Tuning a minibinder against a STAS/SEC14 domain protein

The starting design is a 76-residue minibinder with three helices, set against a largely hydrophobic site on a STAS/SEC14 domain-containing protein from Maritimibacter. All structures and binding changes here are computed predictions, not lab measurements.

Target sequence, possibly one domain of the protein: MIDTKLIGTTMTLTLDGVVEAQDVRATHEALETAFLGQSNLNLVVDMSDWTDMTEDAIHEDMALELKLLGKLGRIDRIALISDKNWIGAVANLFEPWLPGTEMCRFTTAARDEAQTWAMHKKDAA

Starting binder: HMTKKEIAKKEVEEHLKKFEKFLEENKNDKDYGKFKYVYESMKKEMEEFFDDPEIDEEKVLKQAQEKVGAYFFVLI

This is the structural model for those sequences.
Amino acid sequence: MIDTKLIGTTMTLTLDGVVEAQDVRATHEALETAFLGQSNLNLVVDMSDWTDMTEDAIHEDMALELKLLGKLGRIDRIALISDKNWIGAVANLFEPWLPGTEMCRFTTAARDEAQTWAMHKKDAA
Amino acid sequence: HMTKKEIAKKEVEEHLKKFEKFLEENKNDKDYGKFKYVYESMKKEMEEFFDDPEIDEEKVLKQAQEKVGAYFFVLI
């Protein structure tokens, strides 16, 4: 299950349990709608209660993420909330490929800090 | 005298090697199947991208960056 909530320019994605293809489709629709109303977005991706993702959801996410080409530069900050160690490793692996996007990983105990950090404009200095 | 295509291809190859190291370090993770599927999908897509005879030398670096960057969102 994925719940989406847009407050200002910050969208919070809360993953809970098993993510299915319908969750991925609804999330991408919410992102597309948010980009119609906002020039740039911040993301908070809360994966603290996420356990698994169906094979169909992975394939759907692959197809739908390619439709976001040209919009990735409109994401200013991504806060990743998870206690899983590989989340930080993946963020470090891909950060050079998302220039202009600042990523920071937070533990599940730091959800409020993650939200506050994501809402701040990226500092040029 | 490297072209922009050659620079982009080299950077993607280096990224794939780092991703392979990530796969090895996480081969016992329950999500390993997803990591490997994404790796192989990305590798295939980028090989097809660089083999395109209509590739635009002026856009190749940005296009490669966007294609690879999109796979981050598939992994998470």

The binder's first helix lies along target Trp86, Leu93, Phe94 and Trp97, and its second meets target Ile58 and Met62. The third sets binder Phe72 and Phe73 among nonpolar target residues such as Ile78, Leu80 and Leu98. Each candidate is made from the best design so far, called the template, and compared with it.

Does H15F/V68Y/F72Y damage the interface? Yes, predicted binding suffers, so the template stays. Binder Phe15 lacks the histidine's hydrogen bond to target Trp97, binder Tyr68 loses target Phe94, and binder Tyr72 loses target Leu80 and Ala91. A hydroxyl may be unwelcome in such oily surroundings, but no single mutation can be blamed.

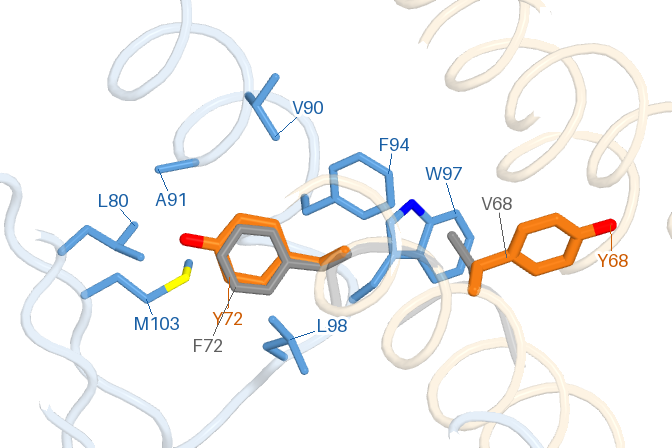
F72Y and V68Y, with old side chains in gray, new ones in orange, and target residues including Leu80, Phe94 and Trp97 in blue. Dashes in these pictures mark polar contacts in a single prediction; the discussion ignores those that don't recur across predictions.

Does Y71F gain or lose affinity? Neither: predicted affinity is about the same, and the mutation is not kept. Without its hydroxyl, the binder's ring still rests on target Met62 but leaves target Phe94, suggesting that neither the hydroxyl nor that contact is essential.

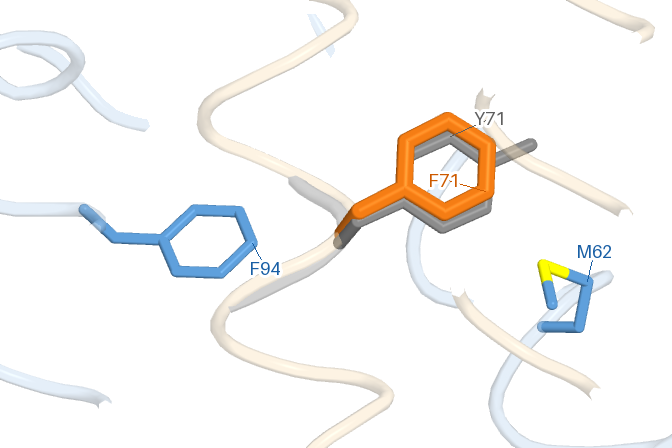
Y71F with target Met62 and Phe94.

Would D31N/E66D/F73Y hurt the binder's grip? No, binding is expected to hold steady, leaving the template unchanged. Binder Asn31 removes a negative charge near target Asp52 but only grazes the surface, as does binder Asp66. Binder Tyr73 keeps the old ring's hydrophobic partners and adds target Glu65.

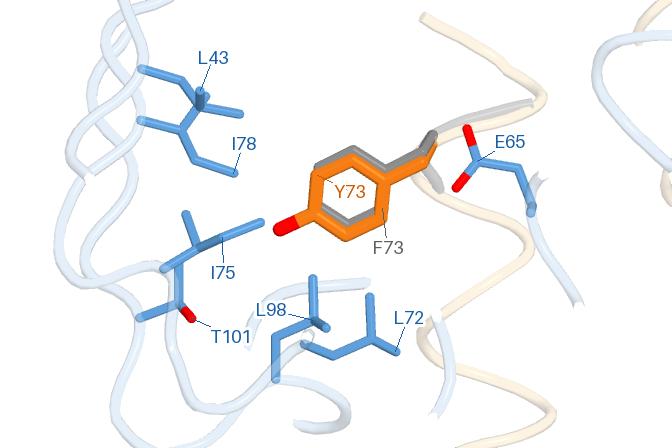
F73Y with target Glu65, Leu72, Ile75, Ile78 and Leu98.

Is V12K/V38S/I76F likely to strengthen binding? No, predicted binding is far weaker, and the candidate is dropped. In the template, binder Val12 touches target Trp97, binder Val38 brushes target Met62, and binder Ile76 meets target Met47. The variant cannot be placed reliably, so its contacts are unknown. Making two nonpolar positions polar could be costly, as could added bulk at the tail.

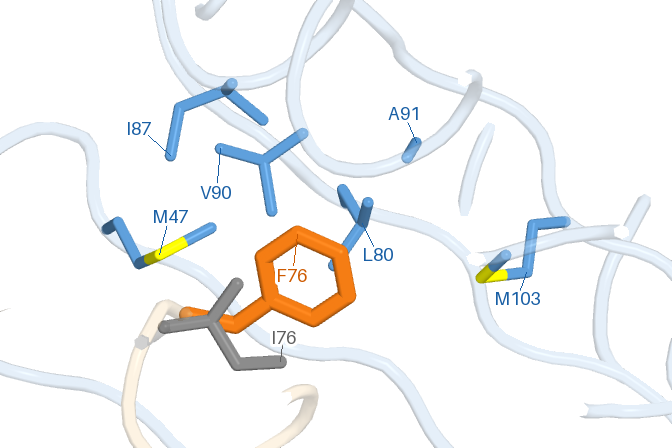
I76F laid onto the template's pose, with target Met47, Leu80, Ile87 and Met103.

What does K30L/V38A/V68I do to binding strength? Predicted strength decreases, so the template stands. Binder Leu30 trades the lysine's hydrogen bond to the backbone of target Thr51 for contact with target Trp86. Binder Ala38 and Ile68 keep their predecessors' neighbours, while binder Leu75 loses target Val90. The missing bond or the larger residue at binder position 68 may be responsible.

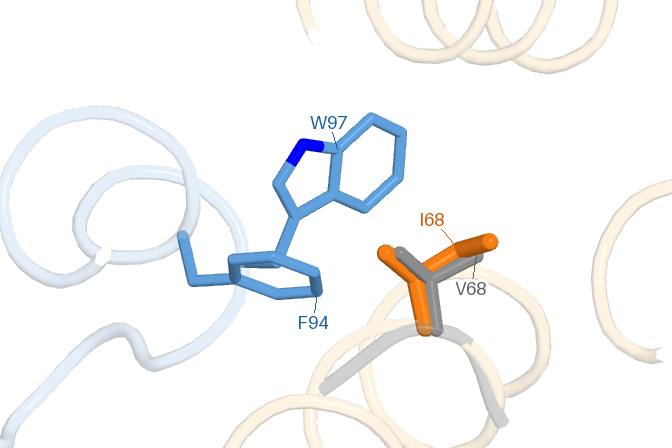
V68I with target Phe94 and Trp97.

Does F73D damage the interface? Yes, modelled binding suffers, and phenylalanine stays. The binder's ring nestles among target Leu72, Ile75, Ile78 and Leu98. Aspartate gives up that packing and brings a negative charge close to target Asp61, and both effects probably contribute.

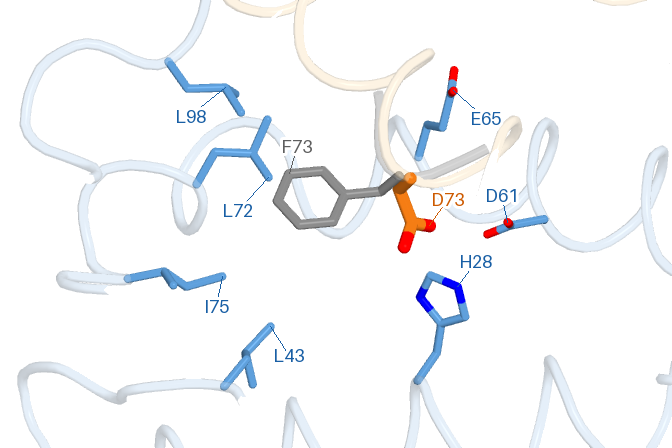
F73D with target Asp61, Leu72, Ile75 and Leu98.

Does E45D/F50L/E66D gain or lose affinity? Neither: computed affinity holds, and the template is retained. Binder position 45 loses a faint touch on target Leu66, binder position 50 has no lasting contact either way, and binder position 66 still skims target Leu69 and Leu72. All seem too peripheral for these conservative swaps to matter.

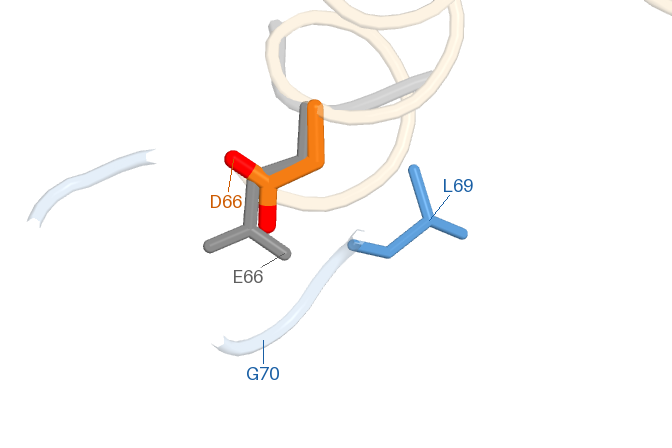
E66D with target Leu69 and Gly70.

Would K34L hurt the binder's grip? No, predicted binding holds steady, and the mutation is set aside. Leucine keeps the lysine's contact with target Ile58 but loses target Trp50. Gains elsewhere, including a hydrogen bond from binder Asp31 to target Trp86, may compensate.

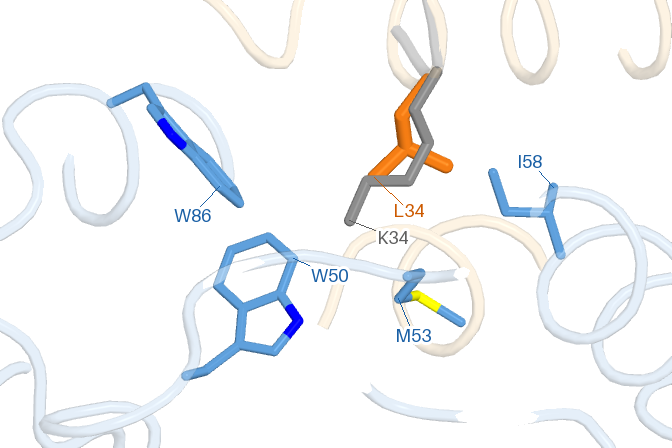
K34L with target Trp50, Met53, Ile58 and Trp86.

Is V68F likely to strengthen binding? No, it is predicted to weaken it, so valine stays. Both side chains meet target Phe94 and Trp97, but with the ring present, binder His15 loses target Leu93 and Phe94, and binder Glu11 loses target Trp97. The extra bulk seems to nudge the binder's first helix away.

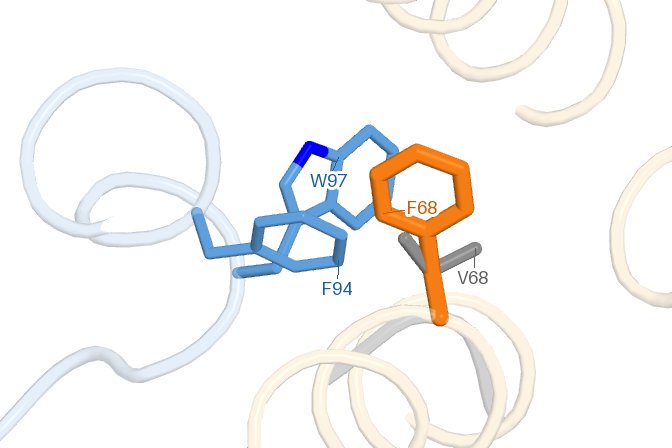
V68F with target Phe94 and Trp97.

How does D31Q affect binding strength? Predicted strength increases, and this candidate becomes the template. Binder Asp31 sits near the like-charged target Asp52, whereas glutamine hydrogen bonds to that residue and leans on target Trp50. Binder Lys30 also gains a salt bridge to target Asp52. Since asparagine brings no gain in its earlier combination, glutamine's longer reach may matter alongside the removal of charge.

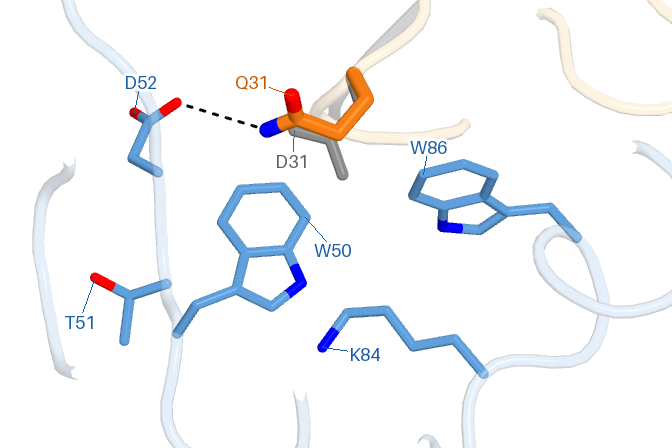
D31Q with target Trp50, Thr51 and Asp52.

Does L75F damage the interface? Yes, predicted binding suffers, and the template keeps its leucine. Both side chains touch target Val90 and Phe94. Binder Ile76 gains target Val45 and Leu80, while binder Ser41 loses target Met62, a mixed picture that does not clearly explain the decline.

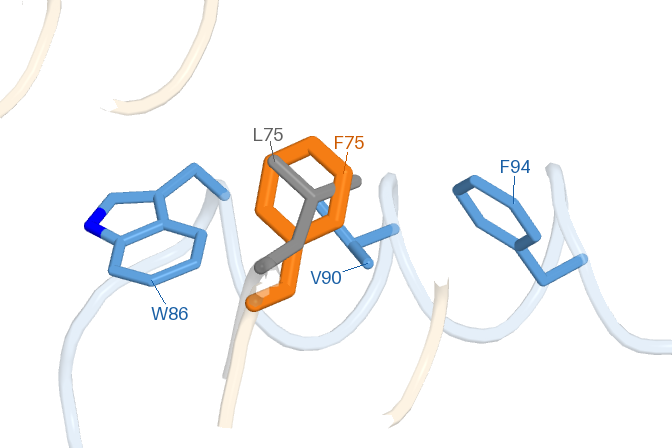
L75F with target Trp86, Val90 and Phe94.

Does Y37F/V38L/V74A gain or lose affinity? It loses predicted affinity and is discarded. Binder Phe37 keeps the tyrosine's partners, and binder Leu38 settles against target Met62. Binder Ala74, however, hardly reaches target Met62 and Glu65, where valine sits snugly. That looser fit is a possible cause, though it is not tested alone.

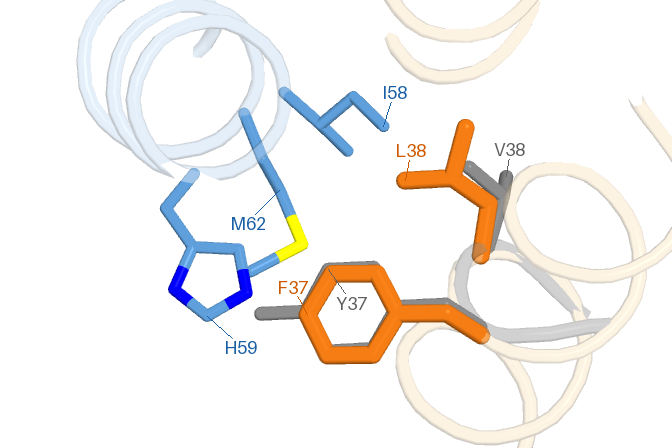
Y37F and V38L with target Ile58, His59 and Met62.

Would E11I/K34M/Y37I hurt the binder's grip? No, it is predicted to improve it, and all three mutations join the template. Where binder Lys34 meets only target Ile58, methionine also reaches target Trp50, Met53 and Trp86. Binder Ile11 stays on target Trp97, and binder Ile37 keeps target Ile58 while releasing His59 and Met62. A flexible, nonpolar methionine plausibly suits its aromatic and aliphatic neighbours, but the gain belongs to the set.

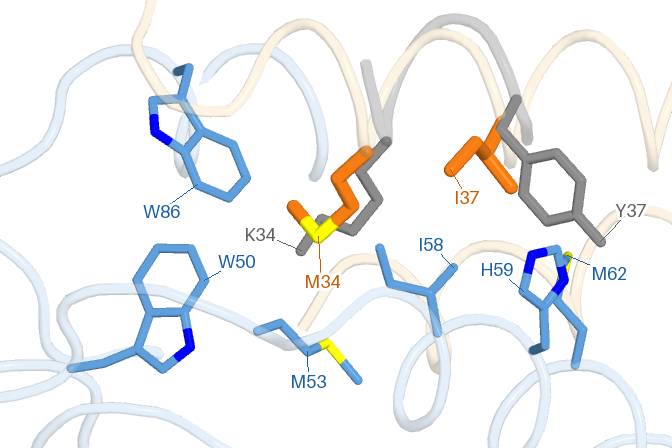
K34M and Y37I with target Trp50, Met53, Ile58, His59 and Trp86.

Is I11R/V74S/L75F likely to strengthen binding? Yes, predicted binding improves, making this the template. Binder Arg11 keeps target Trp97 and adds a hydrogen bond to the backbone of target Pro96. Binder Ser74 replaces valine's packing against target Asp61, Met62 and Glu65 with side-chain and backbone hydrogen bonds to that glutamate, a plausible match for an acidic patch. Binder Phe75 adds target Trp86 to Val90 and Phe94. Because L75F alone is unfavorable on an earlier template, either its effect depends on context or the other mutations outweigh it.

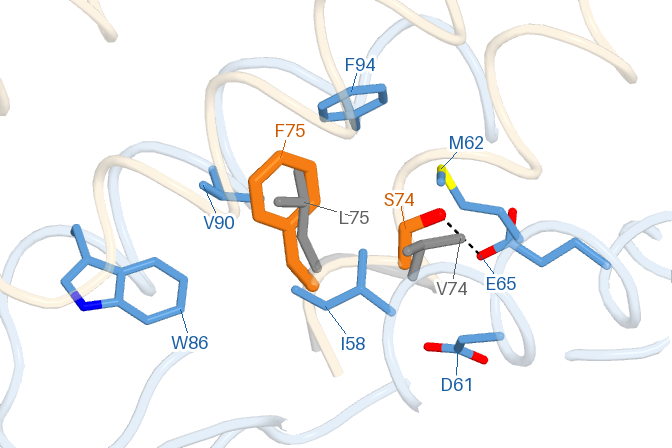
V74S and L75F with target Glu65, Trp86, Val90 and Phe94.

What is the impact of E45H on binding strength? Predicted strength is essentially unaffected, so glutamate stays. Binder Glu45 has no stable partner on the target, and histidine only brushes target Leu66. Binder Arg11 loses its hydrogen bond to target Pro96, hinting that this bond is dispensable.

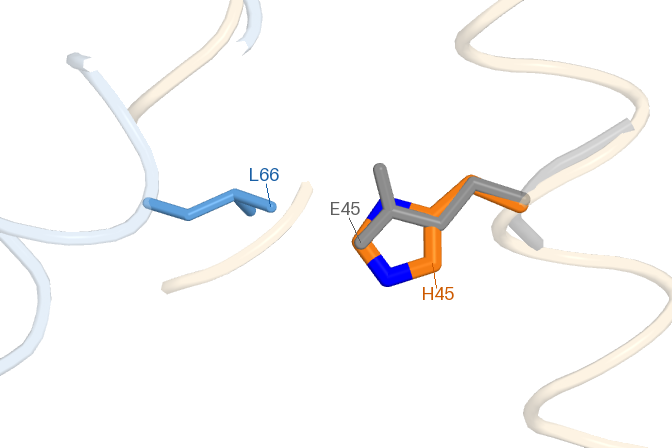
E45H with target Leu66.

Does E66D alone damage the interface? No, modelled binding holds, and the template is unchanged. Either acidic side chain merely skirts target Leu69 and Leu72, so shortening it probably sacrifices little.

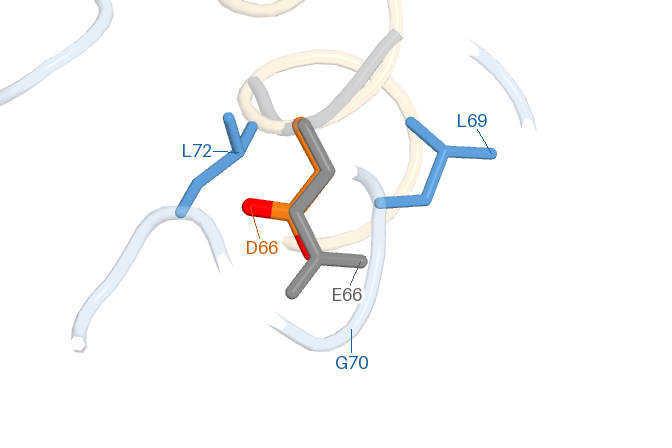
E66D with target Leu69, Gly70 and Leu72.

Does R11T/H15I/F72M gain or lose affinity? It loses computed affinity and is not kept. Binder Thr11 and Ile15 preserve the packing at their positions but lose the hydrogen bonds to target Pro96 and Trp97, respectively. Binder Met72 retains target Phe94, Leu98 and Met103 but misses Ile78, Leu80, Val90 and Ala91. Poorer filling of this pocket may add to the cost of the lost bonds.

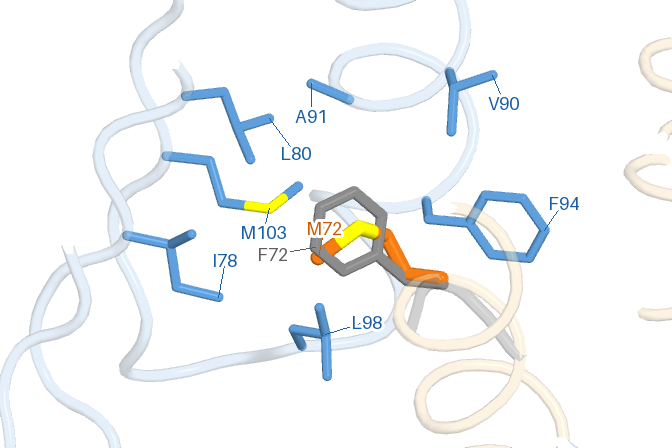
F72M with target Ile78, Leu80, Val90, Phe94 and Met103.

Would D29E/E66D/A70I hurt the binder's grip? No, binding is expected to hold steady, and the template stays. Glancing contacts become closer ones: binder Glu29 with target Trp86, binder Asp66 with target Leu72, and binder Ile70 with target Glu65, Leu69 and Leu72, plus Leu68. Losses elsewhere, including binder Met34 on target Trp86 and binder Tyr71 on target Met62, may cancel the benefit.

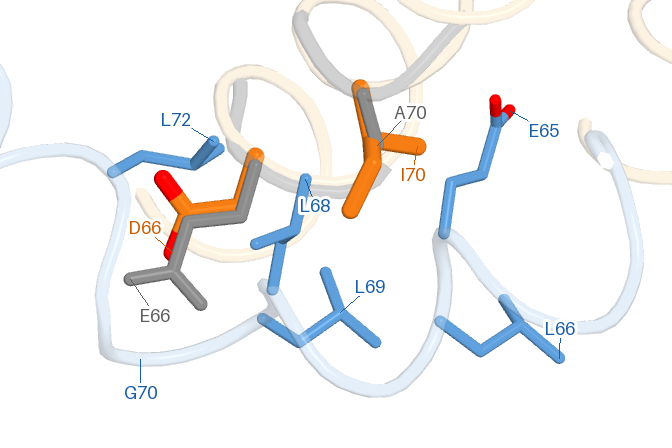
A70I and E66D with target Glu65, Leu68, Leu69 and Leu72.

The best design carries E11R/D31Q/K34M/Y37I/V74S/L75F. Its interface is confidently modelled, and its predicted binding is far better than that of the start.

Final binder: HMTKKEIAKKRVEEHLKKFEKFLEENKNDKQYGMFKIVYESMKKEMEEFFDDPEIDEEKVLKQAQEKVGAYFFSFI

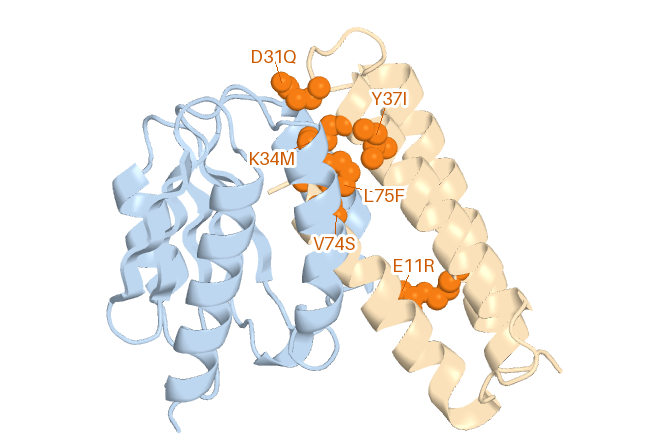
The final complex, with the target in pale blue, the binder in pale orange, and side chains that differ from the start as orange spheres.

Against this target, the predictions favor a hydrophobic core with well-placed polar partners around it. Binder Phe72 fills the pocket around target Leu80, Phe94 and Met103, while binder position 73 suits an aromatic ring against target Leu72, Ile75 and Ile78. Around target Phe94 and Trp97, the favored arrangement is a compact binder Val68 with a hydrogen-bonding His15. Binder Phe19, Phe22 and Phe35 cover the same target helix, though they are never varied.

At the edge, the clearest predicted gain is binder Gln31 near target Trp50 and Asp52. Binder Met34 and Ile37 on target Ile58, Ser74 by target Glu65, Arg11 on target Trp97 and Phe75 on target Trp86 are supported only in combinations. The predictions argue against extra bulk at binder position 68, acidic residues facing target Asp52 or Asp61, and probably the loss of the core rings or of the nonpolar side chains at binder positions 12 and 38. The swaps tried at peripheral binder positions 45, 50 and 66 make little predicted difference.